# Shaping an antibody interface against UPF0102 protein KDB37_07255

A lone tryptophan marks the site considered here on the target, UPF0102 protein KDB37_07255 from Ilumatobacter. It belongs to a helix that leads through a proline-containing loop into a strand, with an acidic loop nearby. The binder is an antibody Fv made of a VH and a VL chain.

Target sequence: MTRDRSNQARGAWGESRAARHLRSLGFDIVDEQWRAPEVELRGDIDLVARRDDLVVFCEVKARRAGSPGGAVSAVTPAKQAQVRILAESWLRAAGSPPVDVRFDVVAIDGVRLTHYEAAF

Starting design: VH: EVQLVESGGGLVQPGGSLRLSCAASGFTLNDKQMNWVRQAPGKGLEWVGQISDFFTDGTTHYAESVKGRFTISRDDSKNSLYLQMNSLKTEDTAVYYCARIRMSSPDSDYWGQGTTVTVSS VL: DIVMTQTPLSLSVTPGQPASISCKSSQSLYNVFGLDLLNWVLQKPGQSPQRLIYEASKRSSGVPDRFSGSGSGTDFTLKISRVEAEDVGVYYCMQLKAPRTFGQGTKLEIK

Backbone model:
Amino acid sequence: MTRDRSNQARGAWGESRAARHLRSLGFDIVDEQWRAPEVELRGDIDLVARRDDLVVFCEVKARRAGSPGGAVSAVTPAKQAQVRILAESWLRAAGSPPVDVRFDVVAIDGVRLTHYEAAF
Amino acid sequence: EVQLVESGGGLVQPGGSLRLSCAASGFTLNDKQMNWVRQAPGKGLEWVGQISDFFTDGTTHYAESVKGRFTISRDDSKNSLYLQMNSLKTEDTAVYYCARIRMSSPDSDYWGQGTTVTVSS
Amino acid sequence: DIVMTQTPLSLSVTPGQPASISCKSSQSLYNVFGLDLLNWVLQKPGQSPQRLIYEASKRSSGVPDRFSGSGSGTDFTLKISRVEAEDVGVYYCMQLKAPRTFGQGTKLEIK
Repeated sequence: MTRDRSNQARGAWGESRAARHLRSLGFDIVDEQWRAPEVELRGDIDLVARRDDLVVFCEVKARRAGSPGGAVSAVTPAKQAQVRILAESWLRAAGSPPVDVRFDVVAIDGVRLTHYEAAF
Repeated sequence: EVQLVESGGGLVQPGGSLRLSCAASGFTLNDKQMNWVRQAPGKGLEWVGQISDFFTDGTTHYAESVKGRFTISRDDSKNSLYLQMNSLKTEDTAVYYCARIRMSSPDSDYWGQGTTVTVSS
Repeated sequence: DIVMTQTPLSLSVTPGQPASISCKSSQSLYNVFGLDLLNWVLQKPGQSPQRLIYEASKRSSGVPDRFSGSGSGTDFTLKISRVEAEDVGVYYCMQLKAPRTFGQGTKLEIK
């Protein structure tokens, strides 16, 4: 219970940090924690960001200081596939605009933020 | 310098097939959304379809007038875009352009010079 | 489909005089990005189309400042403050909120 709430607070903190980072690169944040309307599609997209005609679907991986485990792990192939399916749904709901698409990861390990462009 | 060069146009009978090509230079297609647009003789511009790249074959969308008959594809190794046109009708007679149409960039769109398709008996 | 309606379909303008073209959409072009997704495109005689205006009001690089776009939602206007001979051609509005559709075109000629 306590760890679960702490992870949710850490996740919200991590996503806020990632959003600020993306804004510093000139992105506008278009959506956060986006869920597809199709009931069979599970999960969410952490951040959807836009700079000009580039739309970035960003996974945020955050780990609090002192938590058990090692470095922030890579996004699994299953999660990558899920995010791509959700992104297609997001683009369809947005009217299939003439945008370029990129899938990024922002990893936050304590105070260190690493941004992996075109991570998958 | 960016260039888009269409080819493969010609005369074809109704019900026939034709494949158009668009060779790109000065940028890579593999991460770009691309469009086909046509213009019938003496008429305005009509969007035909688009292809985007987040999966191996890309995601395509088509105008209702061509859906089920036309297929957009691309070959990243040749930096080329294709339009496969099947079950052609006289109404498909037009100049066909490939185009990079930008939603939100001060940089210009890119348009090819077009290739002419004539569907006639 | 979003229907785009242009008026007038033809303009004949004395050089140096202003011109104005209206474009109305059947649905709002305001989208999830907070933009009005309306472009203005010019096709000069014998040439491929070229974009003049994006996001309803922003000029593409290299477009003279005598061209201006305005409007929002469903009503949009392209203005040319002083028409020059090189402005001859067919002007199209195009929406980008959904699968692209164009207006019918407005042919601009010099008197």

Numbering runs sequentially along each chain and follows no antibody scheme. Binder residues always carry VH or VL, and unprefixed residues belong to the target. All structures and effects on binding are computed estimates, presumably reasonable but never measured.

## 1. VH S104→W

VH S104, a CDR-H3 serine resting against target D52, becomes tryptophan. On this prediction, the edit would make binding much weaker.

The tryptophan reaches R50, D52, V55 and V99 and makes a backbone hydrogen bond to D53, while CDR-H2 loses contacts with R84. Accommodating so large a ring may shift the binder at a cost to the rest of the interface.

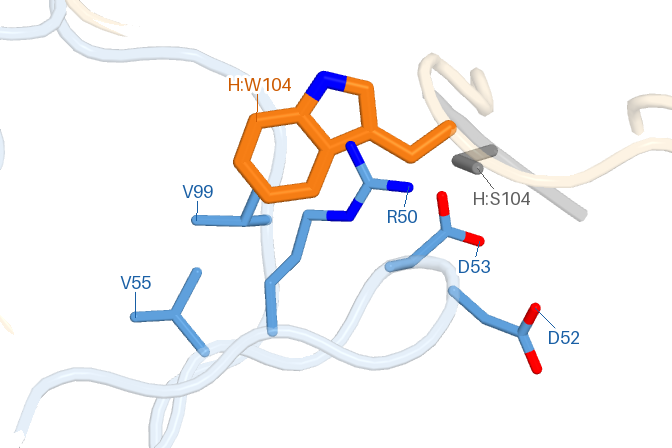
VH S104→W beside R50, D52, D53, V55 and V99, with the old side chain gray, the new one orange and target residues blue. Each close-up shows one of several predicted models, with close polar atoms joined by dashes; the text goes by what most predictions agree on, which may be fewer bonds.

## 2. VH F55→S and VL L37→F

In CDR-H2, serine replaces VH F55, which lies against R84 and E88. In CDR-L1, phenylalanine replaces VL L37, which has no consistent target partner. Per the model, the pair probably boosts affinity, and this mutant becomes the best design so far.

VL F37 meets P97, whereas VH S55 only grazes E88. VH M103 and VH S104 gain backbone hydrogen bonds to D53. An aromatic face suits a proline ring and may explain the gain, although the edits are not separated here.

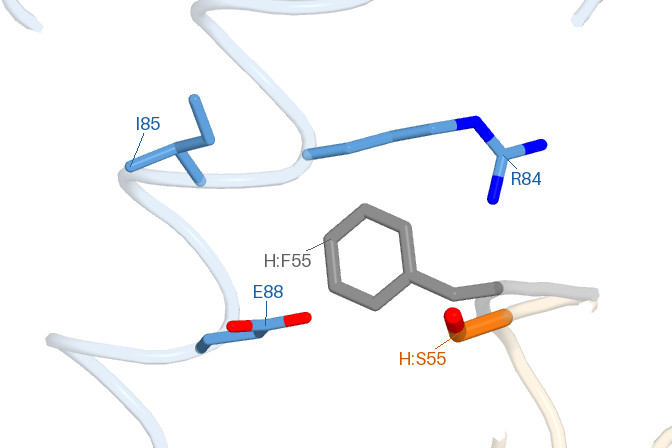
VH F55→S near target R84, I85 and E88.

## 3. VH S104→G

VH S104 now hydrogen-bonds to R50, touches D52 and bonds to D53 through its backbone. Its replacement by glycine is predicted in our computational screen to weaken binding greatly.

Glycine scarcely engages these residues, and VH M103 loses its hold on D53 and V99. The missing hydroxyl and a more flexible backbone probably loosen CDR-H3.

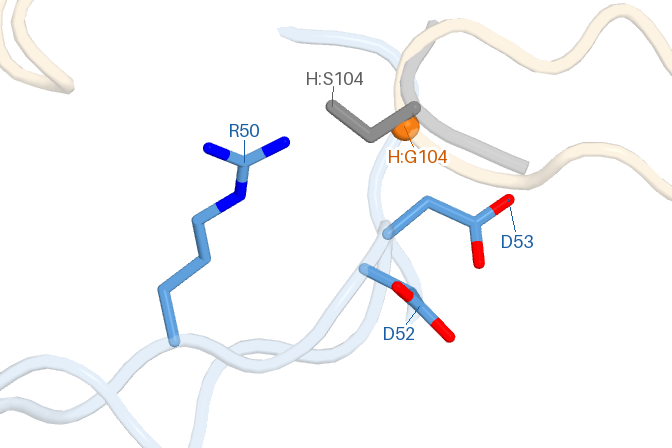
VH S104→G beside target R50, D52 and D53.

## 4. VH D31→T and VH S104→R

The same serine, with its links to R50, D52 and D53, becomes arginine, while VH D31 in CDR-H1, which skims D100 and V101, becomes threonine. Carrying these edits, the modelled complex appears far less stable than that of the best design so far.

VH T31 remains peripheral. VH R104 keeps the backbone bond to D53 but brings positive charge close to R50. Repulsion is a plausible cause, though the threonine cannot be excluded.

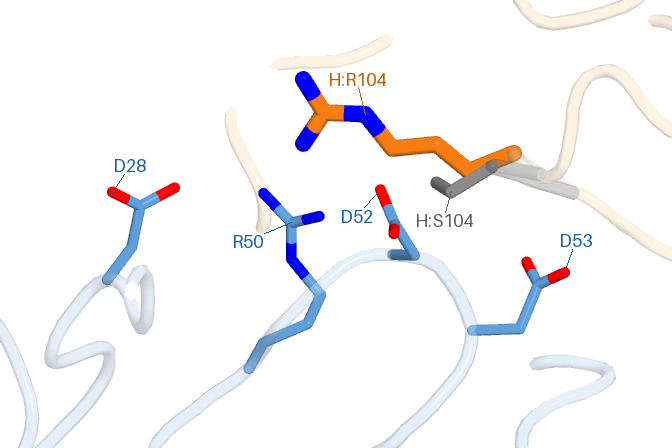
VH S104→R among target D28, R50, D52 and D53.

## 5. VH F54→K and VH M103→F

VH F54 in CDR-H2, which contacts E88, L91, V101 and F103 and bonds through its backbone to R84, becomes lysine. VH M103 in CDR-H3, which covers P98 and V99 and has a backbone bond to D53, becomes phenylalanine. On this prediction, the edits would make binding weaker.

VH F103 retains the methionine's contacts and adds P97, but VH K54 finds no lasting partner. Withdrawing a ring from a largely hydrophobic patch seems the likelier cost.

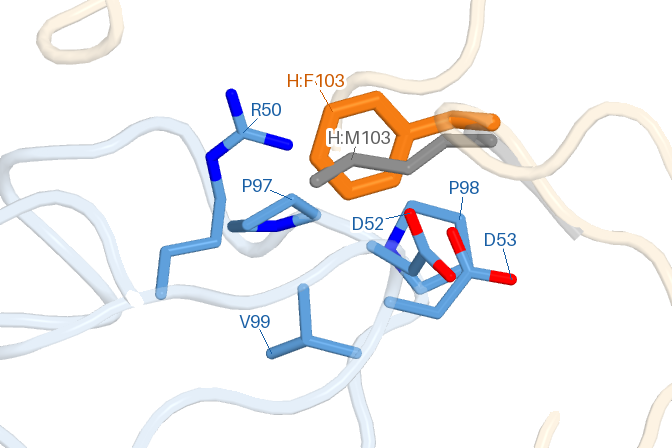
VH M103→F with target R50, D52, D53 and P97 to V99.

## 6. VL F37→L and VL A98→P

VL F37, lying against P97, reverts to leucine. VL A98 in CDR-L3, whose backbone hydrogen-bonds to that of G95, becomes proline. Per the model, this combination probably lowers affinity.

The leucine touches P98 and the proline S96, but the G95 bond disappears, as does the bond from framework residue VH H61 to S96. Proline restricts the backbone and lacks an amide hydrogen, which may matter alongside the lost aromatic ring.

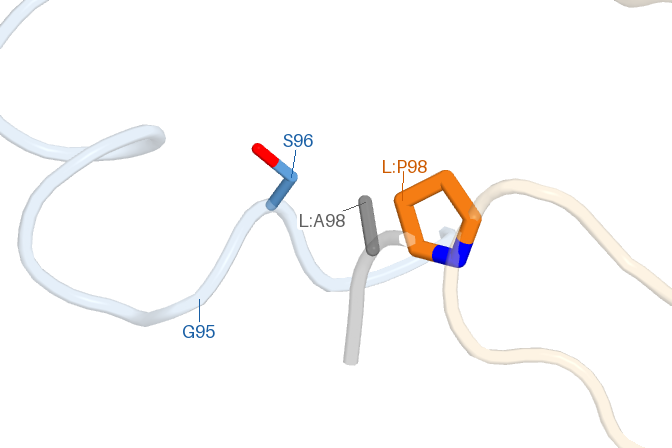
VL A98→P next to target G95 and S96.

## 7. VH Q33→F, VH M103→D and VL F37→Y

VH Q33 in CDR-H1, which touches P98 and makes a backbone bond to D100, becomes phenylalanine. VH M103, engaged with D53, P98 and V99, becomes aspartate, and VL F37, against P97, becomes tyrosine. In our computational screen, these edits are predicted to weaken binding sharply.

Both aromatic residues preserve the earlier contacts, but VH D103 leaves P98 and V99, and the CDR-H3 backbone bonds to D53 are lost. A carboxylate probably fits poorly between a nonpolar surface and an acidic loop, though the other edits may contribute.

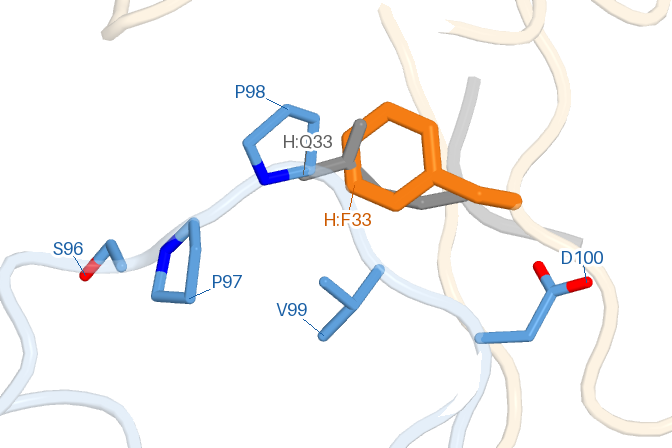
VH Q33→F alongside target S96 to D100.

## 8. VH F54→Y, VH R102→K and VL L35→H

VH F54, bonded to R84 and seated on the patch around L91, becomes tyrosine. VH R102 in CDR-H3, salt-bridged to D53, becomes lysine, and VL L35 in CDR-L1, just brushing R50, becomes histidine. With these edits, the computed complex appears less stable than that of the best design so far.

VH Y54 loses R84 and F103, VH K102 touches D53 without a salt bridge, and VL H35 stays marginal. Even conservative replacements may therefore disturb the local geometry.

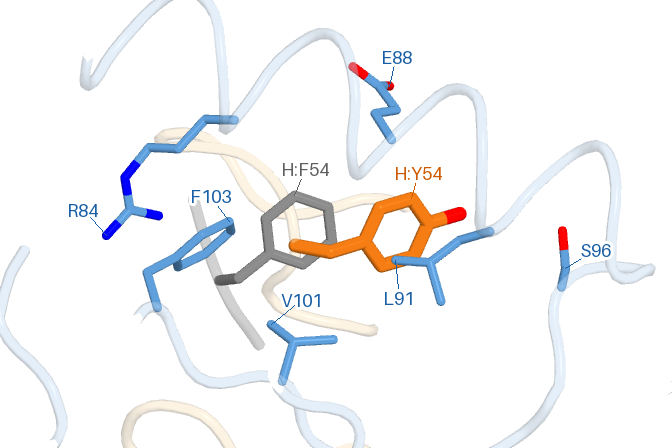
VH F54→Y near target R84, E88, L91, V101 and F103.

## 9. VH K32→D, VL F33→W and VL A98→L

VH K32 in CDR-H1, at the fringe of D100, becomes aspartate. VL F33 in CDR-L1, nestled among V30, R50, V55, W90 and P97, becomes tryptophan, and VL A98, bonded to G95, becomes leucine. On this prediction, binding would be much weaker.

VH D32 places negative charge near D100. VL W33 exchanges V30 and V55 for A94 and V99, and VL L98 trades the G95 bond for contact with S96. The VH R102 salt bridge also moves from D53 to D100. Any of these disturbances could contribute.

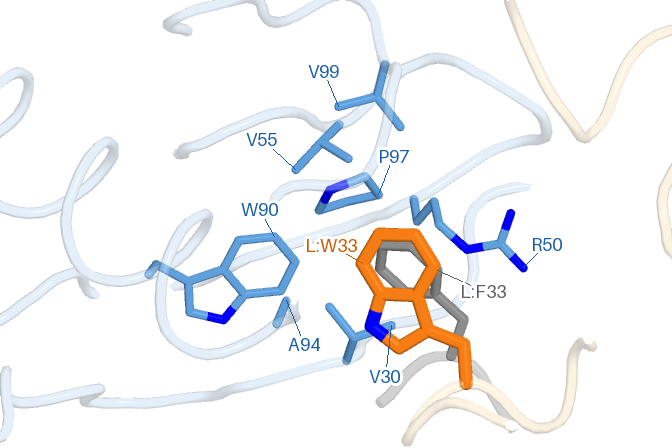
VL F33→W among target V30, R50, V55, W90, A94, P97 and V99.

## 10. VH K32→Y, VH Q50→N and VH R100→N

VH K32, grazing D100, becomes tyrosine. Asparagine replaces both VH Q50 in CDR-H2, which skims S96, and VH R100 in CDR-H3, which forms a salt bridge with D100. Per the model, these edits probably lower affinity severely.

The mutant cannot be placed reliably on the target, so its contacts are unknown. Removing the charged partner of D100 is one possible explanation.

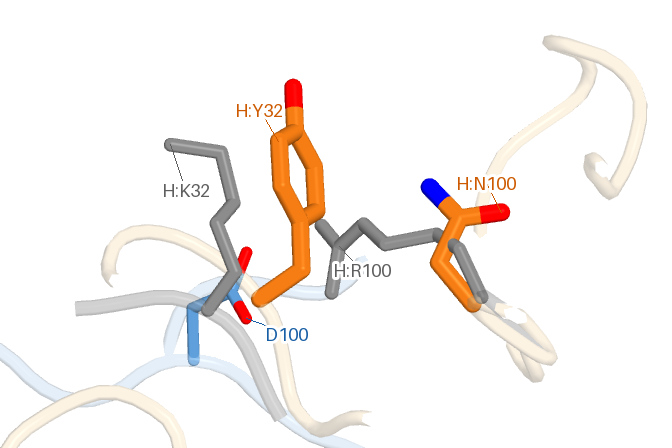
VH R100→N and VH K32→Y near target D100, with the mutant laid onto the earlier design's pose.

## 11. VH Q33→K and VH D53→Y

VH Q33, in contact with P98 and D100, becomes lysine, and VH D53 in CDR-H2, which has no persistent target contact, becomes tyrosine. Our computational screen predicts a large loss of binding.

Again no trustworthy arrangement of the complex emerges. Contacts therefore cannot show whether the altered charge or the added bulk is responsible.

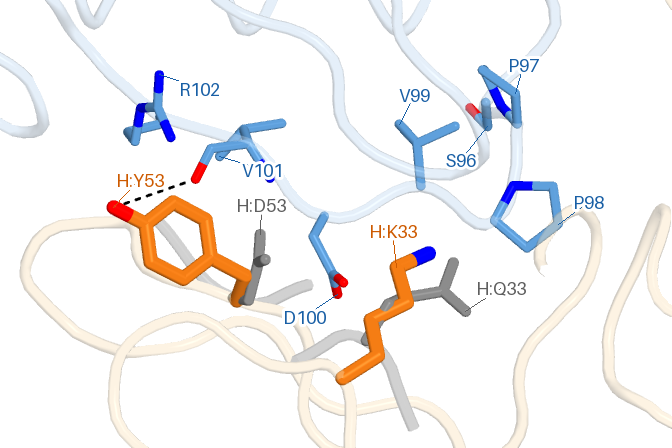
VH Q33→K and VH D53→Y with target S96 to R102.

## 12. VH K32→R

Arginine replaces VH K32, which only just reaches D100. Carrying this edit, the modelled complex appears about as stable as that of the best design so far, and the lysine is kept.

VH R32 rests against D100 without forming a salt bridge. With the charge unchanged, this closer approach apparently adds little.

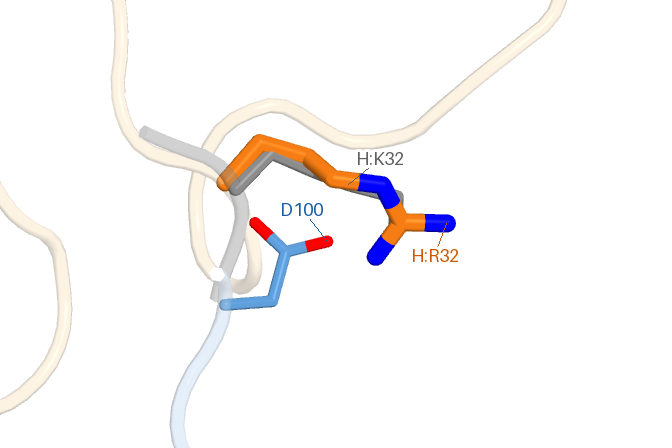
VH K32→R beside target D100.

## 13. VH T56→M

VH T56, a CDR-H2 residue without a regular target partner, becomes methionine. On this prediction, the edit would make binding stronger, and it is carried forward.

VH M56 settles onto E88, L91, V101 and F103, while VH F54 gives up R84, E88 and L91. VH S55 now bonds through its backbone to R84 and also hydrogen-bonds to the backbone of V101. The flexible, nonpolar methionine seems to take over the hydrophobic patch and let the loop sit more favorably.

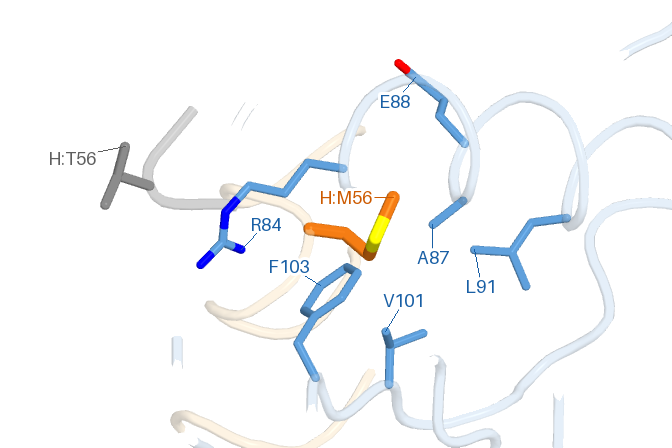
VH T56→M among target R84, A87, E88, L91, V101 and F103, with the old binder laid onto the new pose.

## 14. VH Q33→N, VH S52→Y and VL K97→F

VH Q33, now touching P98 and V99 and hydrogen-bonded to P98 and D100, shortens to asparagine. VH S52 in CDR-H2, which lacks a stable contact, becomes tyrosine, and VL K97 in CDR-L3, against G95, becomes phenylalanine. Per the model, the combination probably boosts affinity, and all three edits enter the best design so far.

VH Y52 lies against L91 and S96 and hydrogen-bonds to the backbone of S96 and P97. VH N33 still meets P98 and D100, and VL F97 stays on G95. VH Q50 gains a bond to S96, and VL F33 gains contact with P97 and V99. The tyrosine's mix of ring and hydroxyl offers an attractive explanation, but no mutant isolates it.

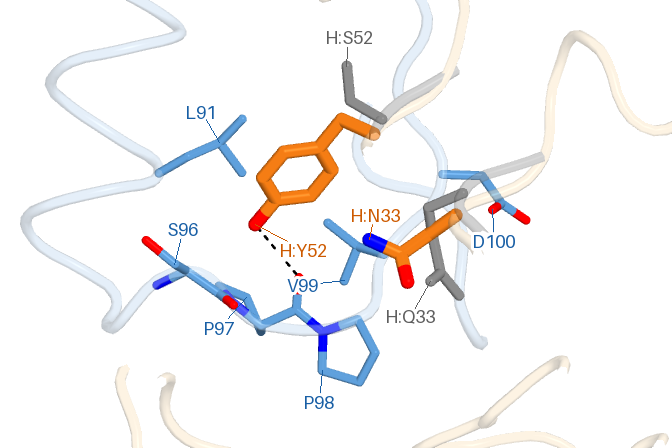
VH Q33→N and VH S52→Y beside target L91 and S96 to D100.

## 15. VH M103→F

VH M103, which touches V99 and bonds through its backbone to D53, becomes phenylalanine, this time alone. In our computational screen, the edit is predicted to leave binding essentially unchanged, so methionine stays.

The ring adds packing against R50, D53 and P98, but VH R102 loses its salt bridge to D53 and VL F33 loses P97. These changes may cancel. The result also points toward VH F54→K as the liability in mutant 5, although the backgrounds differ.

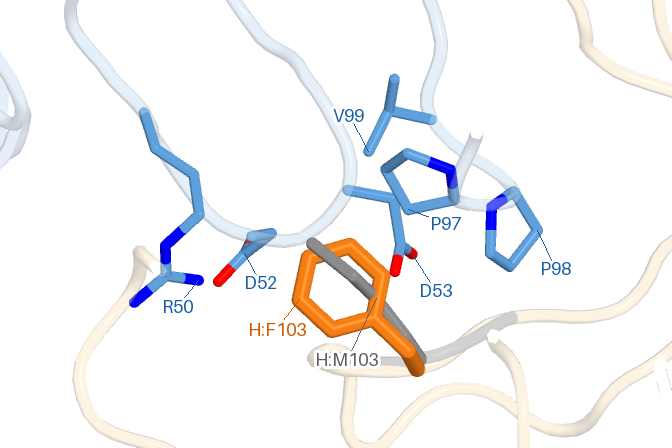
VH M103→F near target R50, D52, D53 and P97 to V99.

## What the target asks of a binder

The best design overall is mutant 14, which is predicted to bind far more strongly than the start. It carries VH Q33→N, VH S52→Y, VH F55→S, VH T56→M, VL L37→F and VL K97→F.

Final design: VH: EVQLVESGGGLVQPGGSLRLSCAASGFTLNDKNMNWVRQAPGKGLEWVGQIYDFSMDGTTHYAESVKGRFTISRDDSKNSLYLQMNSLKTEDTAVYYCARIRMSSPDSDYWGQGTTVTVSS VL: DIVMTQTPLSLSVTPGQPASISCKSSQSLYNVFGLDFLNWVLQKPGQSPQRLIYEASKRSSGVPDRFSGSGSGTDFTLKISRVEAEDVGVYYCMQLFAPRTFGQGTKLEIK

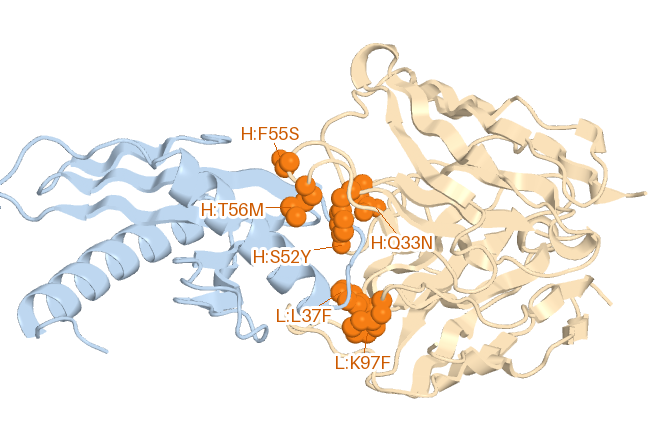
The final complex, with the target pale blue, the binder pale orange and side chains that differ from the start as orange spheres.

The predictions favor nonpolar cover for the patch around L91, V101 and F103. Methionine at VH 56 supplies it, and is the only edit predicted to help when made alone. Around W90 and the G95 to V99 loop, the favored design sets rings against the target, with VL F33 on W90, VL F37 on P97 and VH Y52 on L91 and S96. That loop's backbone takes hydrogen bonds from VH Q50, VH Y52, VL A98 and VL R100.

Opposite the acidic residues, the predictions favor keeping arginines, VH R100 for D100 and VH R102 for D53, though this rests on combined edits. VH 103 accepts methionine or phenylalanine over V99. VH 104 appears to need a small polar side chain, since serine far outperforms tryptophan, glycine and the mutant containing arginine.

The models argue against like charges near R50, D53 or D100, against lysine on the hydrophobic patch, and against replacements at VL 98 that forfeit the bond to G95. They also give no advantage to bulk that gains contacts only by unsettling the salt bridges and hydrogen bonds around it.